A nanobody against a DUF3710 domain-containing protein

The surface we are looking at consists of a beta strand, the loops beside it and a helix near the end of the chain. It belongs to our target, a DUF3710 domain-containing protein from an Actinomycetota bacterium. A nanobody covers it, laying CDR3 along the strand.

The target sequence is: MLAYGNSKSAPIDRVSAGPFDSSEVIEIKPLVDFGALQIPIREDVTLKLEVEEASSRIVALTVEHQGSSLQLQAFSAPGSEGIWHEIRAALEHSIQSQNGKTETVIGPLGPELNAQIPTRDGGFRLAKFIGVDGPKWFLRGVISGLALADTLAMTYMIDIFRSVVVMRGPSPMPPKELLQLVAPAAAKKALS

The starting nanobody is: QVQLQESGGGLVQAGGSLRLSCAASGRNFILIIMGWFRKAPGKEREFVAAITLADGTEYYADSVKGRFAFSRDNAKNTVYLQMNSLKPEDTAVYYCVALPMIPGSKGQLEFRYYWGQGTQVTVSS

Co-folded model of the target and the binder:
Amino acid sequence: MLAYGNSKSAPIDRVSAGPFDSSEVIEIKPLVDFGALQIPIREDVTLKLEVEEASSRIVALTVEHQGSSLQLQAFSAPGSEGIWHEIRAALEHSIQSQNGKTETVIGPLGPELNAQIPTRDGGFRLAKFIGVDGPKWFLRGVISGLALADTLAMTYMIDIFRSVVVMRGPSPMPPKELLQLVAPAAAKKALS
Amino acid sequence: QVQLQESGGGLVQAGGSLRLSCAASGRNFILIIMGWFRKAPGKEREFVAAITLADGTEYYADSVKGRFAFSRDNAKNTVYLQMNSLKPEDTAVYYCVALPMIPGSKGQLEFRYYWGQGTQVTVSS
């Protein structure tokens, strides 16, 4: 019943090739722990925690590599259904209502949304939205920069996205809530 | 920002030991992770070991597990890699690597890797 019209959207090999739920990680791996998201050590990237200034909340993790950017956020979701279809439709509507353009394409992780988003200056910024439904979570990526025009750069961004471990945990949550990101423990102490 | 000073390489016979050291210095950063990578001729650079500085959790590549071990000198802001039971395939340039957190603009927190100069380890048969 719950899968009717809202089936999970994920690559067929998600459990073995990612993105992972924390319960699915068998090997101890060197990960950087940002709370809801854990990212493998990667020598060639810059990681940034985005903070909403008004609330001081950490709202996104962005990975940058050679002119490409991948913004990561995870959201709570029902256990028996996916939310990517619903979120993708809402993104399309929102962008189109601002006189932007969208195109749904099928990529390596399933449906993706290519977008031309209007800017204040009368131009457009380009983005690709990707998403994977997992156990009680949804992982969203927003890709921009060189990767939108370079297949190798895009493959690298997708590999990073698939390497993500989502720390959902067992606690009940309302659906579509942003899972909390935190600074790593040592950095958190310095910021207090 | 972050400067890494590493030492301790050299020539050793198979079965021998070496101790690498890496000292971090600089301003306006908090170290999150320190570790070691190595590059052998004809091979890609590979992960060797890392330590999470807040809780002391250690990670080792399978090829070195049980033979290599971390230690720390908190007073000197230095980590050490004790390398025991060395094998010819351990021959490589060893690089210290550090992941600091650095405050950025508009409340962003930035995490980027810094590298030492490399120290040669040669294990003769």

Structures here are computed, and every statement about binding comes from a prediction rather than a measurement. Residues are numbered sequentially along each chain, without an antibody scheme. Each design is made from the best so far, the parent sequence, and compared with it.

We begin in CDR3 with E110D and F111V. E110 touches the target's T46 and K48. F111 nestles among target residues F34, L47, L49 and P184, and its backbone hydrogen-bonds to that of L47. Predicted affinity falls sharply, and the nanobody can no longer be placed reliably. Losing the ring may be responsible, but we cannot separate the two mutations.

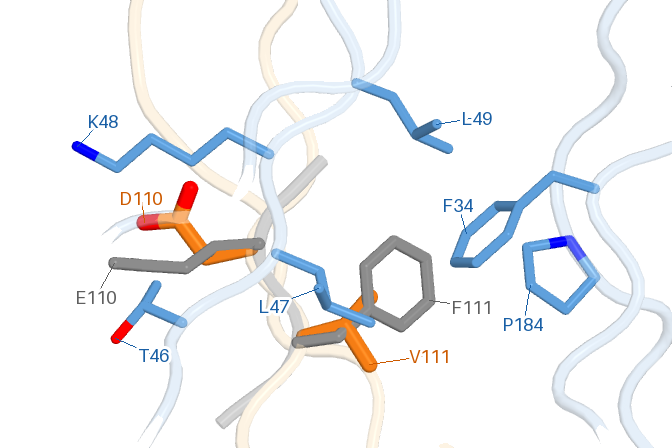
E110D and F111V near target F34, L47, K48 and L49, with old side chains gray, new ones orange and target residues blue. These views use one predicted model apiece and draw its polar contacts as dashes; a bond that most other predictions lack is treated as absent in the text.

Next, F111S accompanies I30L in CDR1, where isoleucine rests on A186 and A190 of the target helix. Computed binding goes down. Leucine keeps only A186, while serine preserves the backbone bond but loses the ring's packing. Backbone pairing alone may be insufficient.

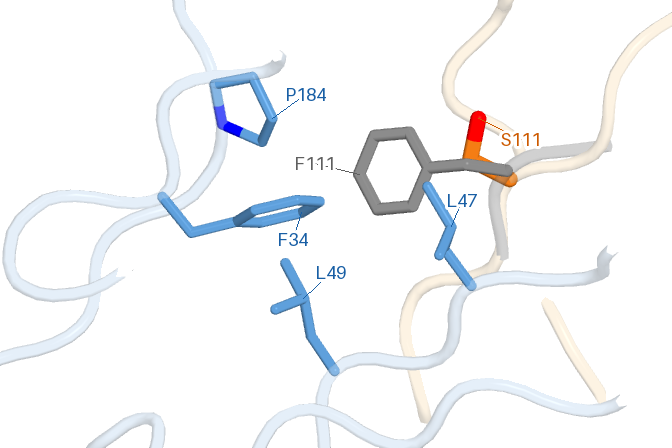
F111S beside target F34, L47, L49 and P184.

In CDR2, Y59P replaces a tyrosine lying across the target loop at I28, K29 and P30. Predicted binding is weaker. Proline reaches only P30, so the likely cost is reduced coverage of that loop.

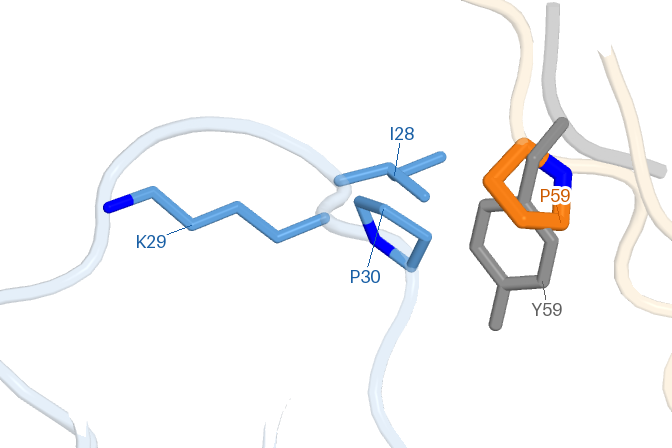
Y59P beside target I28, K29 and P30.

G107V adds a side chain to a CDR3 glycine that just grazes target V51. Predicted affinity is about unchanged, and we keep the starting sequence. Valine makes a backbone hydrogen bond with V51 and touches target E53, but these new contacts bring no evident benefit.

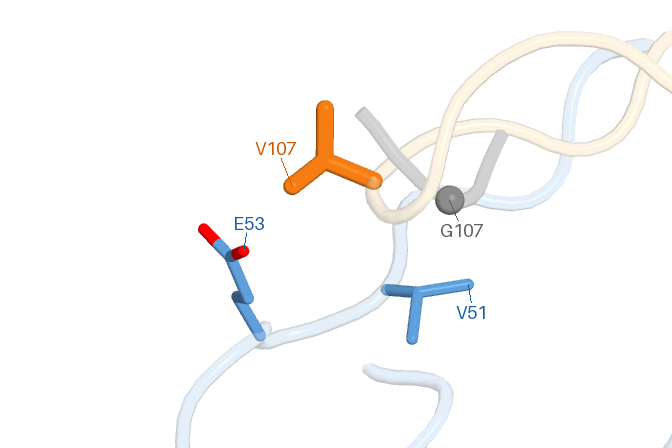
G107V with target V51 and E53.

Now take Q108S with E110V. In CDR3, Q108 hydrogen-bonds to target E50, and E110 lies against target T46 and K48. Predicted affinity increases, making this the parent sequence. Both new residues contact K48, and the binder's K106 meets target E53. Removing a negative charge near an acidic stretch may help, although neither mutation is tested alone.

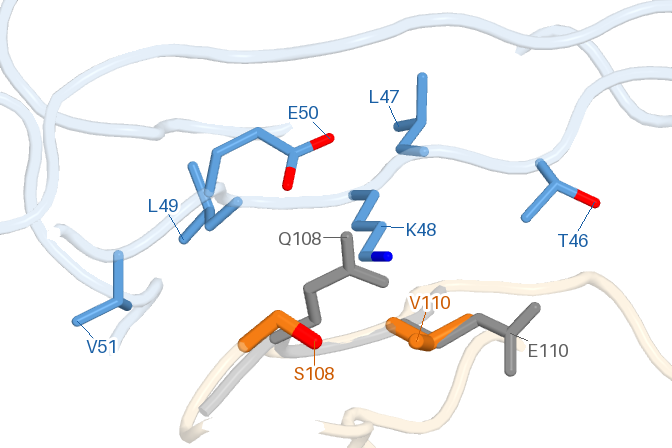
Q108S and E110V along the target strand from T46 to V51.

L109F and F111M change the CDR3 residues whose backbones pair with target L49 and L47 and whose side chains both touch L49. The modelled interaction gets weaker. The pairing survives, and F109 keeps leucine's contacts, but methionine misses target P184. A flexible chain may fill this site less well, or the larger residue at 109 may fit poorly.

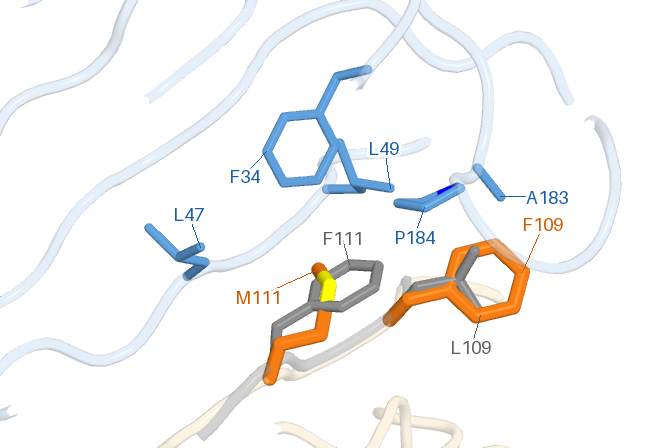
L109F and F111M among target F34, L47, L49, A183 and P184.

I33Y alters a CDR1 contact with target I41, while F111Q puts an amide in the ring's hydrophobic site. Computed binding goes down steeply, leaving no dependable arrangement to inspect. Burying a polar group could be costly, as could crowding by tyrosine.

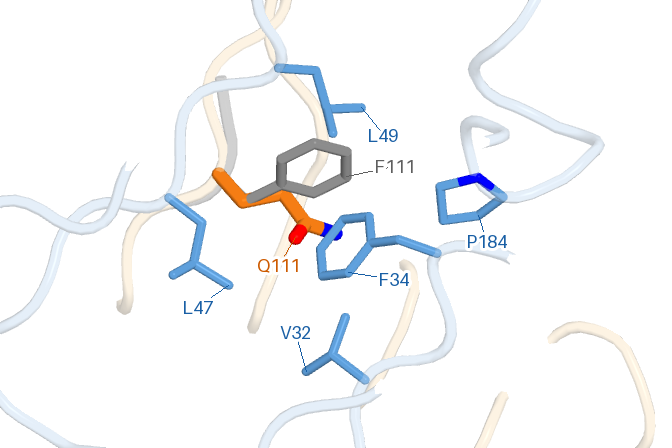
F111Q near target V32, F34, L47, L49 and P184.

K106P replaces the CDR3 lysine touching target E53, and F111Y adds a hydroxyl to the ring beside target F34. Predicted binding holds roughly level, so the parent sequence stays. Tyrosine retains the ring's contacts, proline makes no lasting contact, and the binder's G107 gains a backbone bond to target V51. The mutations could each be neutral or could offset one another.

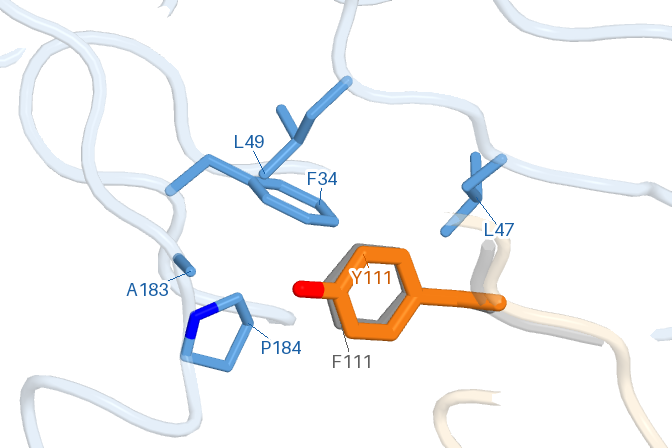
F111Y among target F34, L47, L49, A183 and P184.

Farther along CDR3, Y113F removes the hydroxyl from a ring lying against target I41, R42 and E43. Predicted affinity rises, and we carry F113 forward. It touches the same residues, so contacts alone do not explain the gain. Perhaps the hydroxyl gives up water without finding a good partner.

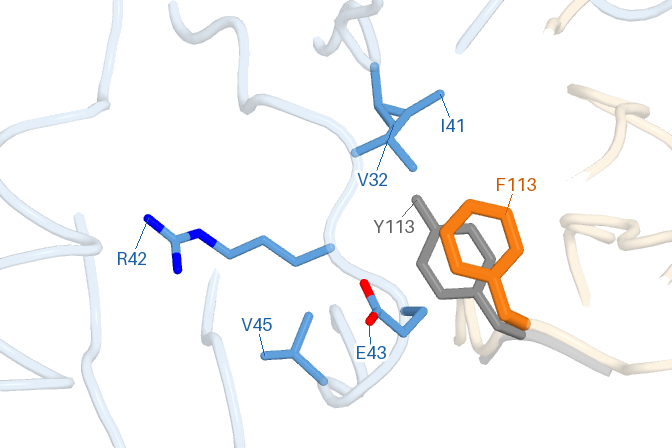
Y113F with target V32, I41, R42, E43 and V45.

Back in CDR2, we try A54I and Y59L. Alanine sits against target A185 and A186, and tyrosine spans target I28 to P30. Predicted affinity decreases. Isoleucine keeps the helix contacts, but leucine loses K29. As with proline, poorer loop coverage is plausible, though extra bulk at 54 may contribute.

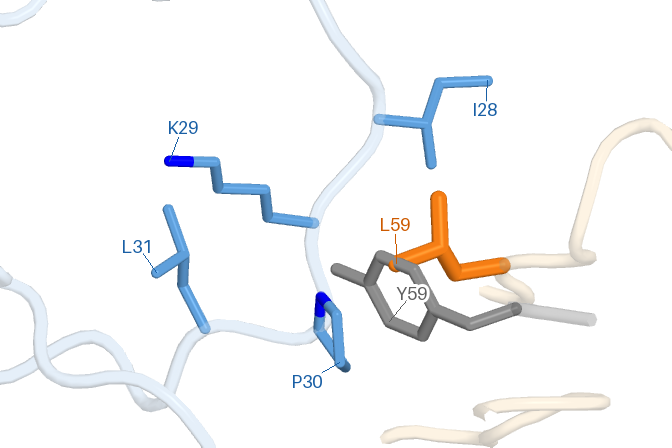
Y59L against target I28, K29, P30 and L31.

L31W and A54M enlarge two residues facing the target helix: L31 of CDR1 skims A186 and A187, while A54 meets A185 and A186. The result is weaker predicted binding. Tryptophan finds no consistent partner, and methionine retains only A186. This alanine-rich surface may offer little room for large side chains.

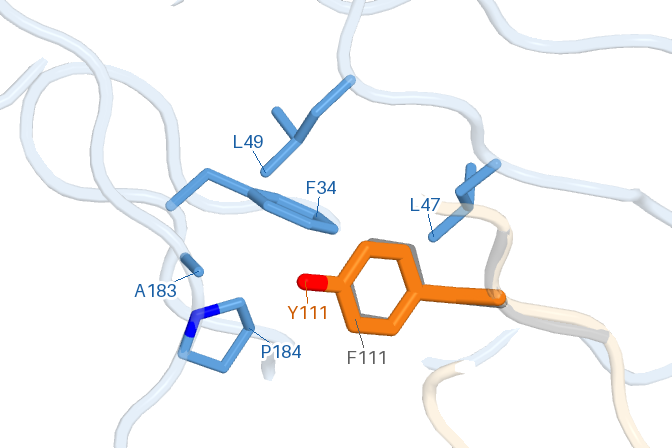
L31W and A54M near target P184 to A187, A190 and L191.

K106R and F111Y are both conservative mutations. In this parent sequence, lysine forms a salt bridge with target E53, and phenylalanine occupies its hydrophobic site. Computed binding goes down. Arginine keeps the bridge and tyrosine the packing, while the binder's R112 loses a hydrogen bond to target T46. The added hydroxyl is one possible cause.

Hmm, these two designs belong in the opposite order, with K106R and F111Y tried before L31W and A54M; both start from the same parent sequence, and neither is kept.

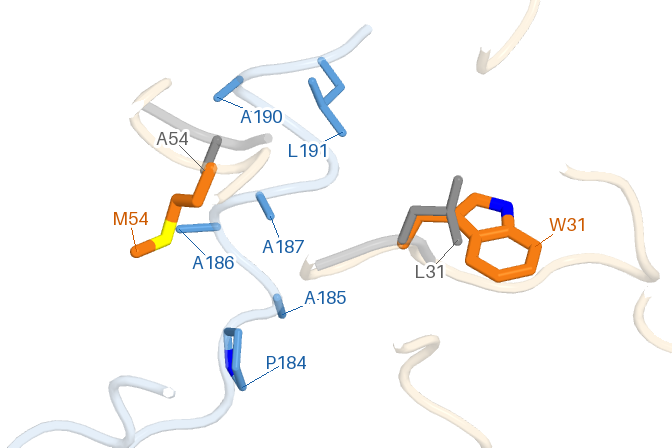
L31W and A54M beside the target helix.

What does F111Y do alone, at the ring touching target F34, L47, L49 and P184? The modelled interaction gets weaker. Those contacts all persist, suggesting that the hydroxyl is unwelcome in such oily surroundings. In the earlier pairing, K106P may have masked that cost.

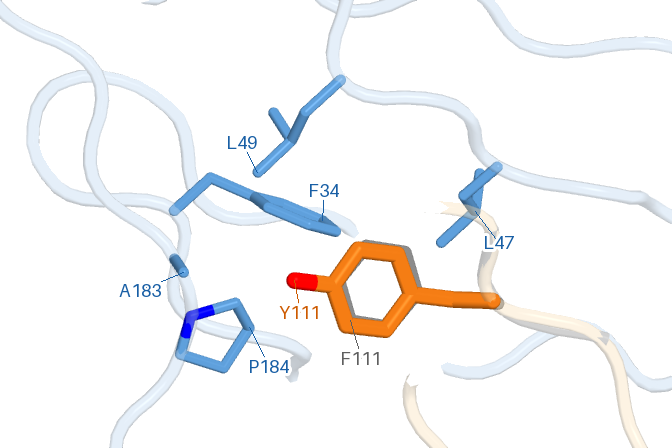
F111Y with target F34, L47, L49, A183 and P184.

K106P now joins G107R, replacing the lysine bridged to target E53 and the glycine brushing target V51. Predicted binding is stronger, and both mutations enter the parent sequence. R107 bonds to the V51 backbone and lies against E53, while proline only grazes V51. Proline may steady the loop as arginine takes over the E53 contact. The backbone bond is unlikely to be the whole story, since G107V also makes it.

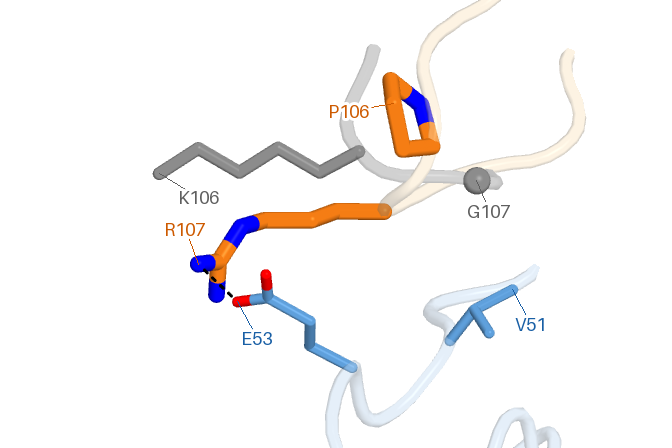
K106P and G107R beside target V51 and E53.

V110E restores glutamate where valine touches target K48, and F111Y changes the ring, which now also reaches target A187. Predicted affinity falls a long way. Glutamate contacts target T46 and K48, and tyrosine loses A187, as do the binder's I32 and M101. The charge and the hydroxyl may both carry a cost.

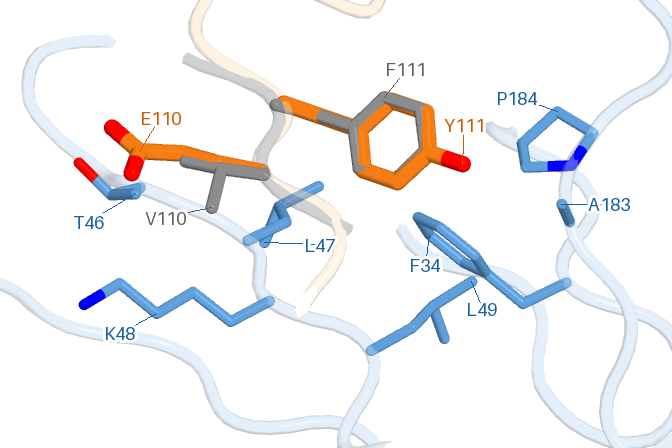
V110E and F111Y near target F34, T46 to L49, A183 and P184.

The best design therefore carries K106P, G107R, Q108S, E110V and Y113F, all in CDR3, and its predicted binding is far stronger than at the start.

Its sequence is: QVQLQESGGGLVQAGGSLRLSCAASGRNFILIIMGWFRKAPGKEREFVAAITLADGTEYYADSVKGRFAFSRDNAKNTVYLQMNSLKPEDTAVYYCVALPMIPGSPRSLVFRFYWGQGTQVTVSS

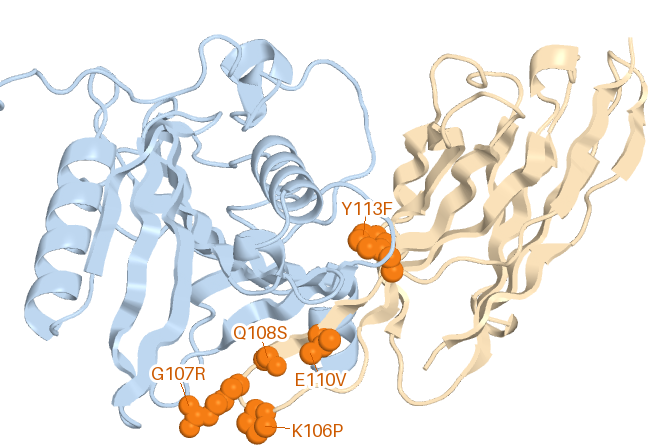
The final complex, with the target pale blue, the binder pale orange and the mutated side chains as orange spheres.

So what does this target want? The predictions favor a CDR3 whose backbone at 107, 109, 111 and 113 pairs with target V51, L49, L47 and V45. They prefer phenylalanine to tyrosine at both 111 and 113, and tyrosine at 59 to cover the target's I28 to P30 loop. Proline 106 with arginine 107, and serine 108 with valine 110, are favored as pairs.

Designs fare worse in the predictions with proline at 59 and, judging from combined mutations only, with smaller, flexible or polar replacements for the ring at 111, an acid at 110 or added bulk at 54.